Side-chain swaps in a nanobody modelled against a DUF6527 family protein

The target was a DUF6527 family protein from Gammaproteobacteria.

Target sequence: MIWLARIWAAIRKVVSRWFETELRTYRVEGDTLPKYIHSNHLIHLVDDGESWSAAFMCPCGCGDVLEVALIKNARQSWTLSVDAENRPTLHPSIWRTTGCRSHFWIRKGHIHWCGKTG

Starting nanobody, numbered sequentially rather than by an antibody scheme: QVQLQESGGGLVAAGGSLRLSCAASGNVYSIRSMGWYRQAPGKERELVASILLGRPPNYADSVKGRFTISRDNAKNTVYLAMASLKPEDTAVYYCAAELFSVGGRASSSGYYYKYWGQGTQVTVSS

This is the structural model for those sequences.
């Protein structure tokens, strides 16, 4: 009976991670990311009153930190909107061409996978 | 990946001028900042000047008013115009770039992936 309870706890731990993926936006002033980025946070770097970048842990679990440009004069940039609950939406999708090659949308703090995982 | 190629170094008399160039190639869409570092013999590499995308340049105190960094986004090139050169400016000058991680691998070291050129020698004779 105890080993079945341990198996159930392991399963619930995995399942709870699937339900926990809701990002909240945390504003940071400056051009430098914090040393640690929590997996449920999207860091919004604001530098001199202008949206600079958005940064977050790759939702696939690979351990990479992703940073996308929000500044409009970048050759490739994104738009970030944040709702009343601080849930972020990024447009367009994030499509990694290296590393884990994940392809996903961030909409109202939720990860929407494209293709195999989403 | 980004590759950086410096040019424009050389020997110049004190009070003279040089213009360094650094051309970036490869995944240039990911570049968030470019800048110049220098390393004199027996000393640590130090920041000289940097320019973040869309922001005013930042300079080391020792070069303010004498050096000017500029960026040509169309050519993915950064320049360092050096004027009123002093023997103390003698060093190997390195171009550096920091990247946004989209389109490349994120670095675990300081959250930014920094790329370095091979360096160009600047020698200022007295």
């Amino acid at each position: 009976m105890i080993w079945l309870a341990r198996i159930w706890a392991a399963i619930r731990k995995v399942v709870s991670r699937w339900f926990e993926t809701e990002l909240r936006t945390y504003r940071v002033e400056g051009d430098t990311l914090p040393k640690y980025i929590h997996s449920n946070h999207l860091i919004h770097l604001v530098d001199d009153g202008e949206s600079w970048s958005a940064a977050f842990m790759c939702p696939c679990g690979c351990g990479d930190v992703l940073e996308v440009a929000l500044i409009k004069n970048a050759r490739q940039s994104w738009t970030l909107s944040v709702d009343a609950e601080n849930r972020p939406t990024l447009h367009p999708s994030i499509w990694r061409t290296t590393g884990c090659r994940s392809h996903f949308w961030i909409r109202k703090g939720h990860i929407h996978w494209c293709g195999k995982t989403g | 990946q980004v590759q950086l190629q410096e040019s424009g170094g050389g020997l110049v008399a004190a009070g003279g001028s040089l213009r360094l160039s650094c051309a970036a190639s490869g995944n240039v869409y990911s570049i968030r900042s470019m800048g110049w570092y220098r390393q004199a013999p027996g000393k640590e590499r130090e920041l000289v000047a940097s320019i973040l995308l869309g922001r005013p340049p930042n300079y080391a105190d020792s070069v303010k008013g004498r050096f000017t960094i500029s960026r040509d986004n169309a050519k993915n090139t950064v320049y360092l115009a050096m004027a009123s050169l002093k023997p103390e400016d003698t060093a190997v000058y390195y171009c550096a770039a920091e990247l946004f991680s989209v389109g490349g691998r994120a670095s675990s070291s300081g959250y930014y992936y920094k790329y370095w050129g091979q360096g160009t020698q600047v020698t200022v004779s007295s």

The complex structures were predicted, and binding effects were judged from those predictions rather than measured.

1. Y29K+L52F+G103S was made in the starting nanobody, the initial parent sequence. Binder Y29 (CDR1) had rested against target R75, L52 (CDR2) against target D31 and W52, and G103 (CDR3) had grazed target T97 and T98. Predicted affinity decreased sharply, and the parent sequence was kept. The variant could not be placed reliably on the target, so no contacts were available to explain the loss.

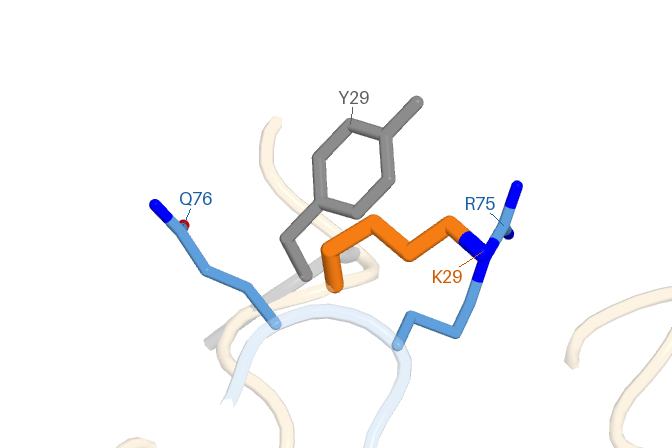
Y29K laid onto the parent pose near target R75 and Q76, with the old side chain in gray, the new one in orange and target residues in blue. Here and below, any dashes link polar atoms that lie close in one sampled model; only those that persist from model to model count as bonds in the text.

2. L53H+L99K+F100L altered CDR2 and CDR3. Binder L53 had lain against target I71 and A74, and F100 against target W52, E67 and A69, while L99 had no consistent partner. The variant was expected to be a much weaker binder and was dropped. Its binding mode was uncertain. A polar histidine may have suited the nonpolar I71/A74 patch poorly, although that swap was not tested alone.

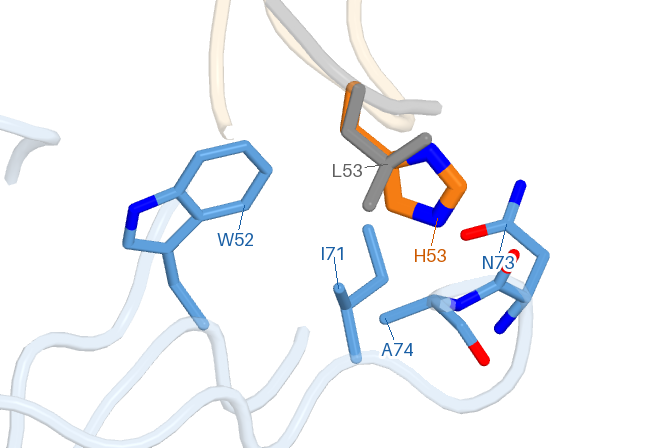
L53H laid onto the parent pose, beside target W52, I71, N73 and A74.

3. G54I+G103E replaced two binder glycines, G54 (CDR2) at the edge of target I71 and N73, and G103 at the edge of target T97 and T98. The pair was disfavored by the calculation and was not retained. No dependable complex emerged. The added side chains may have crowded the interface or restricted the loop conformations.

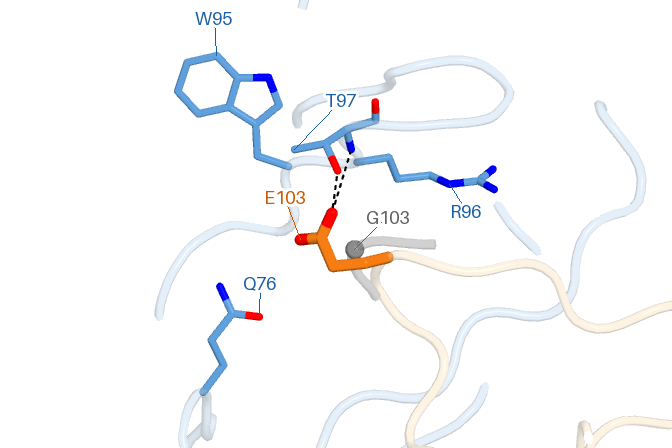
G103E with target Q76, W95, R96 and T97.

4. L52I+Y111R changed the binder leucine next to target D31 and W52, along with a CDR3 tyrosine that had covered target L33, K35, Y36, I37 and V65 and hydrogen-bonded to the K35 backbone. The swaps were predicted to be very harmful and were discarded. The nanobody's position was unresolved. Placing a charge on a largely nonpolar patch was one possible cause, and the altered branching at binder position 52 was another.

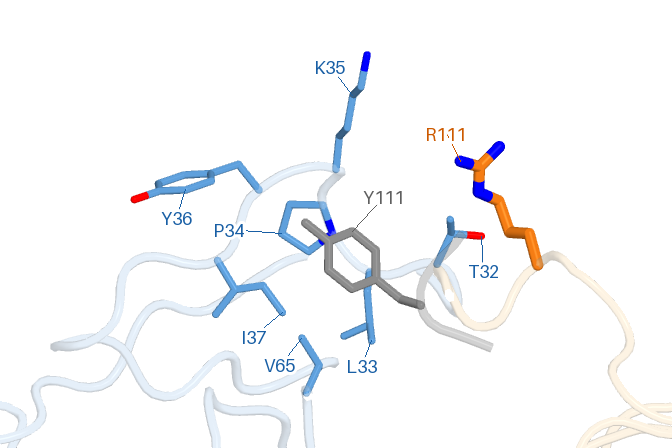
Y111R laid onto the parent pose, with target T32 through I37 and V65.

5. V28H+R32K+F100L involved CDR1 and CDR3. Binder V28 had brushed target R75, and F100 had contacted target W52, E67 and A69. Binder R32 had formed a salt bridge with target E67, leaned on W52 and hydrogen-bonded to the D31 backbone. The modelled interaction became much weaker, and the parent sequence stood. No trustworthy arrangement was found. Lysine keeps the charge but lacks arginine's flat, branched hydrogen-bonding group, so it may have been unable to serve all these partners.

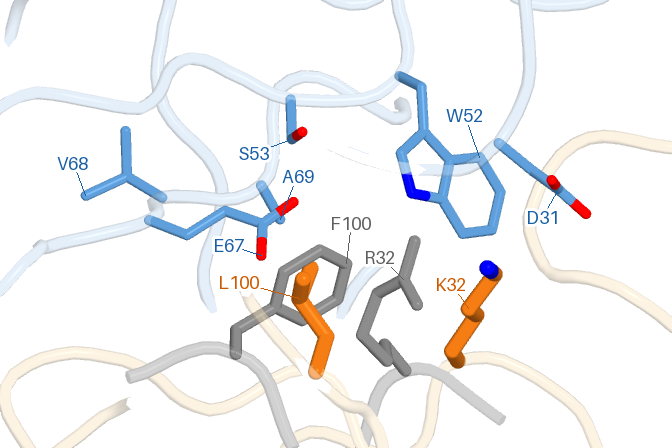
F100L and R32K among target D31, W52, E67, V68 and A69.

6. S30D+Y112G exchanged a CDR1 serine that had no regular target contact and a CDR3 tyrosine that had touched target L33 and E67. Predicted affinity increased, and the variant became the parent sequence. Binder D30 settled against target A74 and R75 and hydrogen-bonded to the R75 and Q76 backbone, while G112 made no lasting contact. Binder R32 gained packing with target E67, F100 reached target V68, and the backbone of binder N73 bonded to target R75. Aspartate readily accepts hydrogen bonds from backbone amides, which may have anchored CDR1, but the two swaps were not separated.

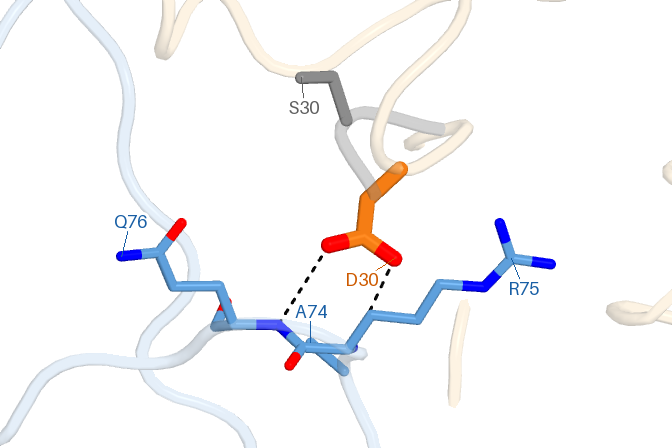
S30D beside target A74, R75 and Q76.

7. G54S+S107N changed two peripheral residues of the new parent sequence: G54 had skimmed target I71 and N73, and S107 (CDR3) had skimmed target V65. The variant was strongly disfavored by the calculation and was set aside. It had no well-defined binding mode, and such slight contacts did not explain so large an effect. As in variant 3, CDR2 may have needed glycine's backbone freedom.

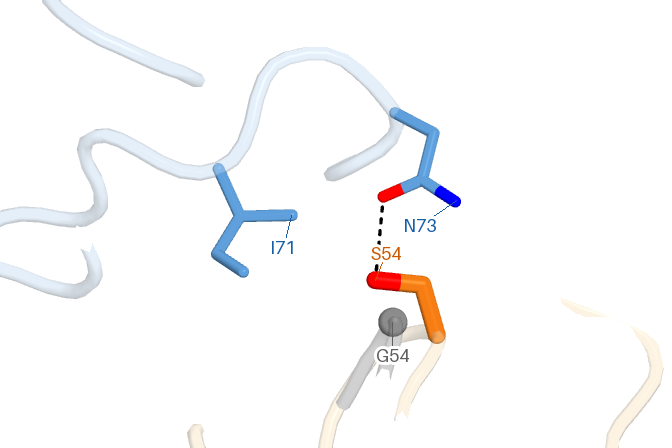
G54S near target I71 and N73.

8. L52F+L53G+R105L replaced both CDR2 leucines and a CDR3 arginine. Binder L52 had adjoined target D31 and W52, L53 had contacted target I71 and A74 while its backbone bonded to W52, and R105 had only just reached target T98. Predicted affinity fell steeply, so the parent sequence was unchanged. The complex could not be modelled with confidence. Enlarging one leucine and removing the neighboring side chain plausibly spoiled the fit around target W52.

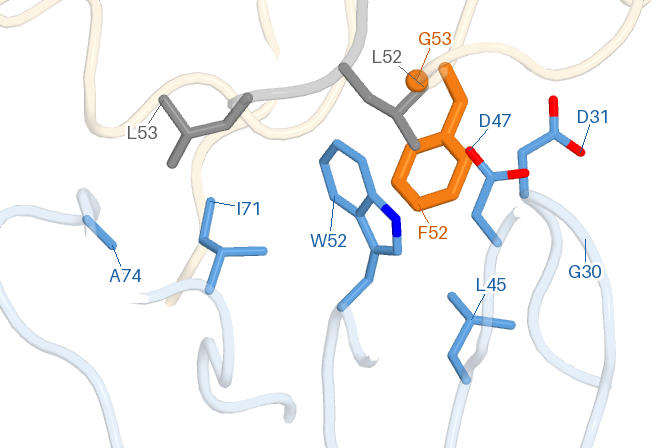
L52F and L53G with target D31, D47, W52, I71 and A74.

9. L52Y+G104V put an aromatic ring in place of the leucine beside target D31 and W52, and replaced a CDR3 glycine whose backbone had bonded to target T98. The variant was expected to be a far weaker binder and was abandoned. Its placement was unreliable. The ring may have been too bulky, or valine may have distorted the glycine-rich stretch of CDR3.

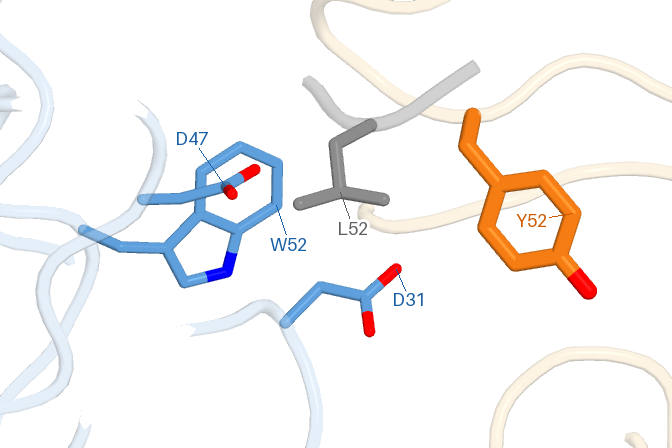
L52Y next to target D31, D47 and W52.

10. L53K+Y111M affected two largely nonpolar contacts. Binder L53 had met target I71 and A74, with a backbone bond to W52. Binder Y111 had spanned target L33, K35, I37 and V65 and bonded to the P34 backbone. The combination was predicted to be highly harmful and was not carried forward. No clear pose resulted. As with histidine in variant 2, a polar replacement for L53 may have been a poor match for its nonpolar neighbors.

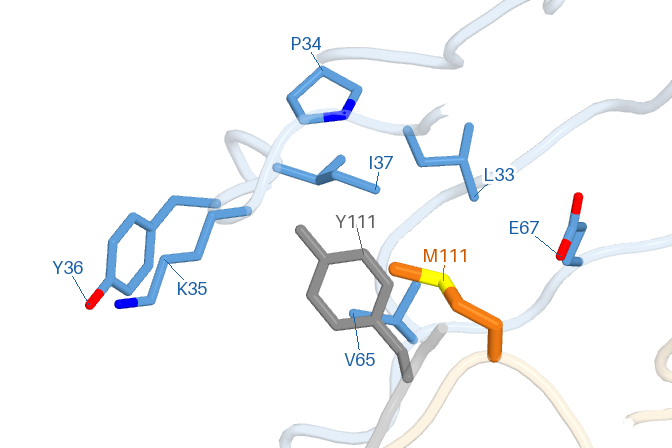
Y111M with target L33 through I37, V65 and E67.

11. F100G+G103P+S107D lay entirely in CDR3. Binder F100 had nestled among target W52, E67, V68 and A69, whereas G103 had lightly touched target T97 and T98, and S107 target V65. The modelled interaction weakened greatly, and the parent sequence was kept. The binding geometry was left undetermined. Removing the side chain at position 100 may have left a gap, and proline could have bent the loop.

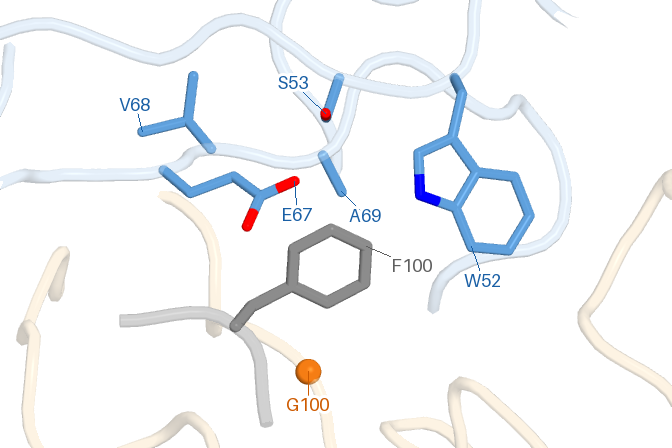
F100G among target W52, S53, E67, V68 and A69.

12. N58K+G103N replaced a CDR2 asparagine with no stable partner and the CDR3 glycine bordering target T97 and T98. The variant was expected to be a stronger binder and became the parent sequence. Binder K58 formed salt bridges with target D31 and D47, and N103 hydrogen-bonded to the backbones and side chains of target T97 and T98. The backbone of binder V102 gained a bond to target R96, while S101 lost side-chain bonds to the backbone of target V65 and E67. Charge pairing and an amide suited to the threonines could each have contributed.

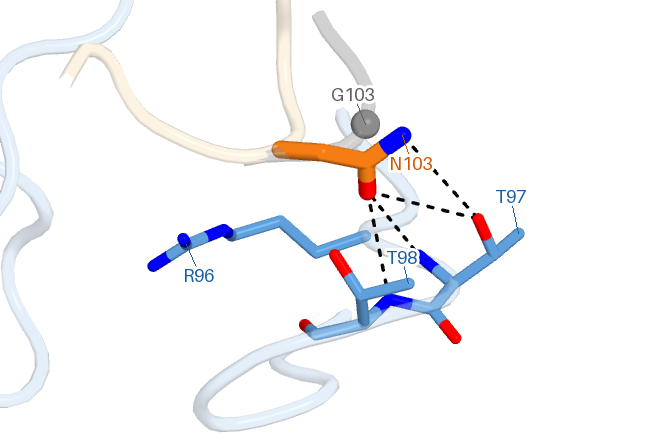
G103N beside target R96, T97 and T98.

13. S107R+Y111V changed the binder serine that grazed target V65 and a tyrosine that, in this parent sequence, no longer held a steady contact. Predicted affinity was essentially unchanged, and the swaps were not adopted. Binder R107 remained marginal to target V65, and V111 rested on target K35. Binder S101 regained its bonds to the target backbone, while V102 and N103 lost hydrogen bonds, so gains and losses may have cancelled.

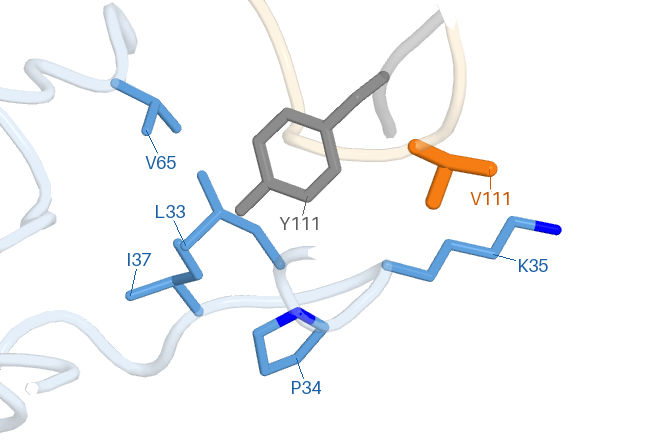
Y111V with target L33, P34, K35, I37 and V65.

14. L52R+G104S exchanged the leucine against target D31 and W52, and a glycine now loosely adjacent to target V65, L66 and R96. The calculation strongly disfavored the variant, and it was dropped. Binder R52 formed salt bridges with target D31 and D47 and still met W52, and the S104 backbone bonded to target T98. However, binder D30 lost its packing with target A74 and R75 and its bond to the R75 backbone. New salt bridges to acids already paired with binder K58 apparently did not make up for a loosened CDR1.

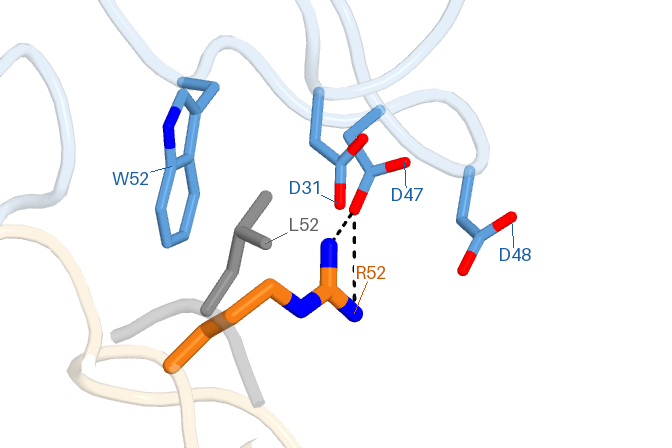
L52R among target D31, D47, D48 and W52.

15. S33D+F100L+S107R altered a CDR1 serine without a persistent contact, the phenylalanine against target W52, E67, V68 and A69, and the serine near target V65. The modelled interaction became stronger, and this variant became the parent sequence. Binder D33 had no steady partner, L100 retained only target E67, and R107 brushed target L33, so local contacts did not explain the gain. Elsewhere, binder D30 formed a salt bridge with target R75, and the backbones of binder V28 and A106 bonded to target R75 and V65, respectively, although bonds to the backbone of target Q76 and E67 were lost. The loops may have resettled. F100L had also appeared in variants 2 and 5, suggesting that their other swaps or their parent sequence mattered.

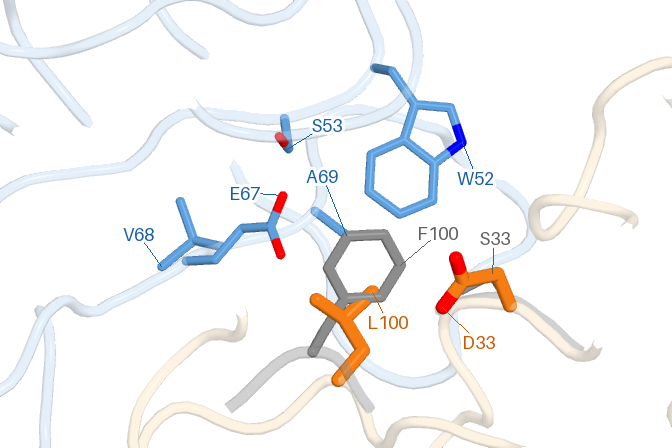
F100L and S33D with target W52, S53, E67, V68 and A69.

16. R55K+S108F involved CDR2 and CDR3. Binder R55 had lain across target D47, E50 and W52, holding D47 by a salt bridge and a bond to its backbone, and S108 had touched target K35. Predicted affinity decreased markedly, and the swaps were rejected. Binder K55 kept similar contacts but moved its salt bridge to target E50, while F108 only skimmed target L33 through K35. Binder K58 lost its salt bridge to target D47, and R105 left target D64. Reduced charge pairing at D47 was a plausible cause, although the bulky phenylalanine could also have interfered.

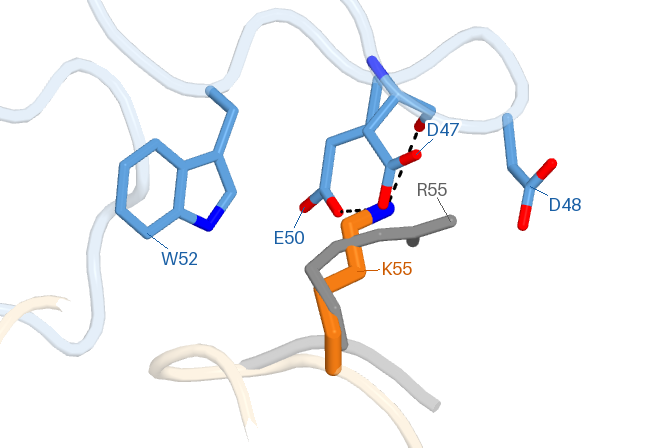
R55K near target D47, D48, E50 and W52.

17. N27G+S101H replaced a CDR1 asparagine with no regular partner and a CDR3 serine by now in only faint contact with target E67. The pair was predicted to be very harmful and was not kept. Neither new residue engaged the target steadily. Their binder neighbors lost contacts, V28 with target R75 and V102 with target W78 and R96, suggesting an indirect effect through loop shape.

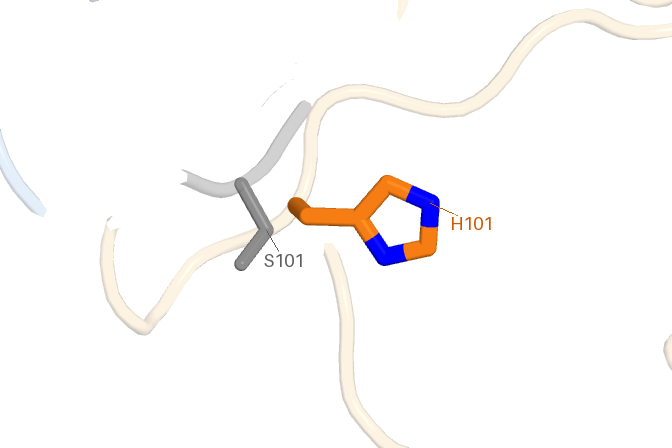
S101H, with no target residue close enough to be drawn.

18. N27E+Y29F+R105L changed the same unengaged asparagine, a CDR1 tyrosine at the fringe of target R75, and the CDR3 arginine resting on target D64. The variant was expected to be a much weaker binder, and the parent sequence was retained. The nanobody shifted on the target. Its F29 backbone bonded to target R75, and L105 merely grazed target T98. Binder R55 and S101 gained contacts, but V28 lost its bond to target R75, K58 its salt bridge to target D47, and V102 its packing with target W78. Removing a positive charge beside target D64 may have encouraged the shift, though no swap was isolated.

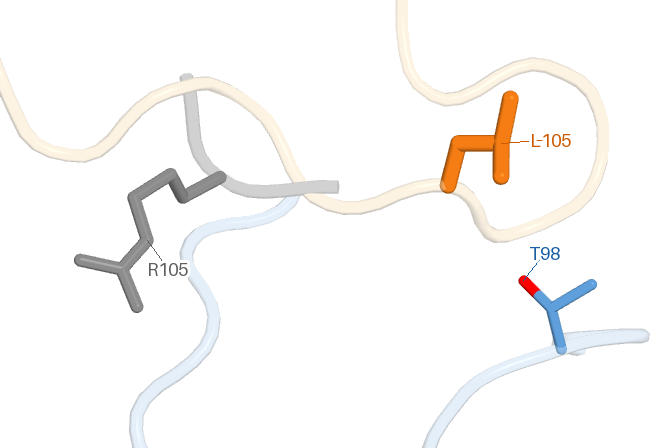
R105L near target T98, with the parent binder laid onto the variant's pose.

The best design overall was variant 15, which carried S30D+S33D+N58K+F100L+G103N+S107R+Y112G. It was expected to be a much stronger binder than the starting nanobody, and its interface was predicted with confidence.

Final sequence: QVQLQESGGGLVAAGGSLRLSCAASGNVYDIRDMGWYRQAPGKERELVASILLGRPPKYADSVKGRFTISRDNAKNTVYLAMASLKPEDTAVYYCAAELLSVNGRARSSGYGYKYWGQGTQVTVSS

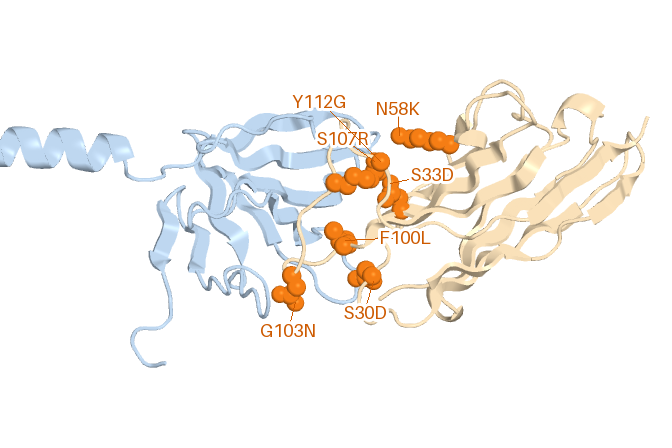
The whole final complex, with the target in pale blue, the binder in pale orange and side chains that differ from the start as orange spheres.

Overall, the predictions favored positive binder residues facing the target's acids: R32 at target E67, R55 at target D47, K58 at target D31 and D47, and R105 beside target D64. Binder D30 supplied the opposite charge at target R75 and also bonded to its backbone. Aliphatic binder side chains provided much of the packing, with L52 on target W52, L53 on target I71 and A74, L100 along target E67, and V102 on target W78 and I94. An amide at binder position 103 suited the target's T97/T98 loop, and the backbones of binder A106 and S109 paired with those of target V65 and L33. Aromatic rings at binder positions 100, 111 and 112 appeared dispensable in at least one sequence context each.

The predictions disfavored variants that replaced binder L52, L53 or R105, added side chains at G54 or G104, exchanged R32 or R55 for lysine, reduced position 100 to glycine, or placed large rings at S101 or S108. Every swap was made in combination, so these preferences remained inferences. Within that limit, the calculations favored adding complementary polar contacts from little-used positions while preserving the CDR2 leucines and the charge pairing around them.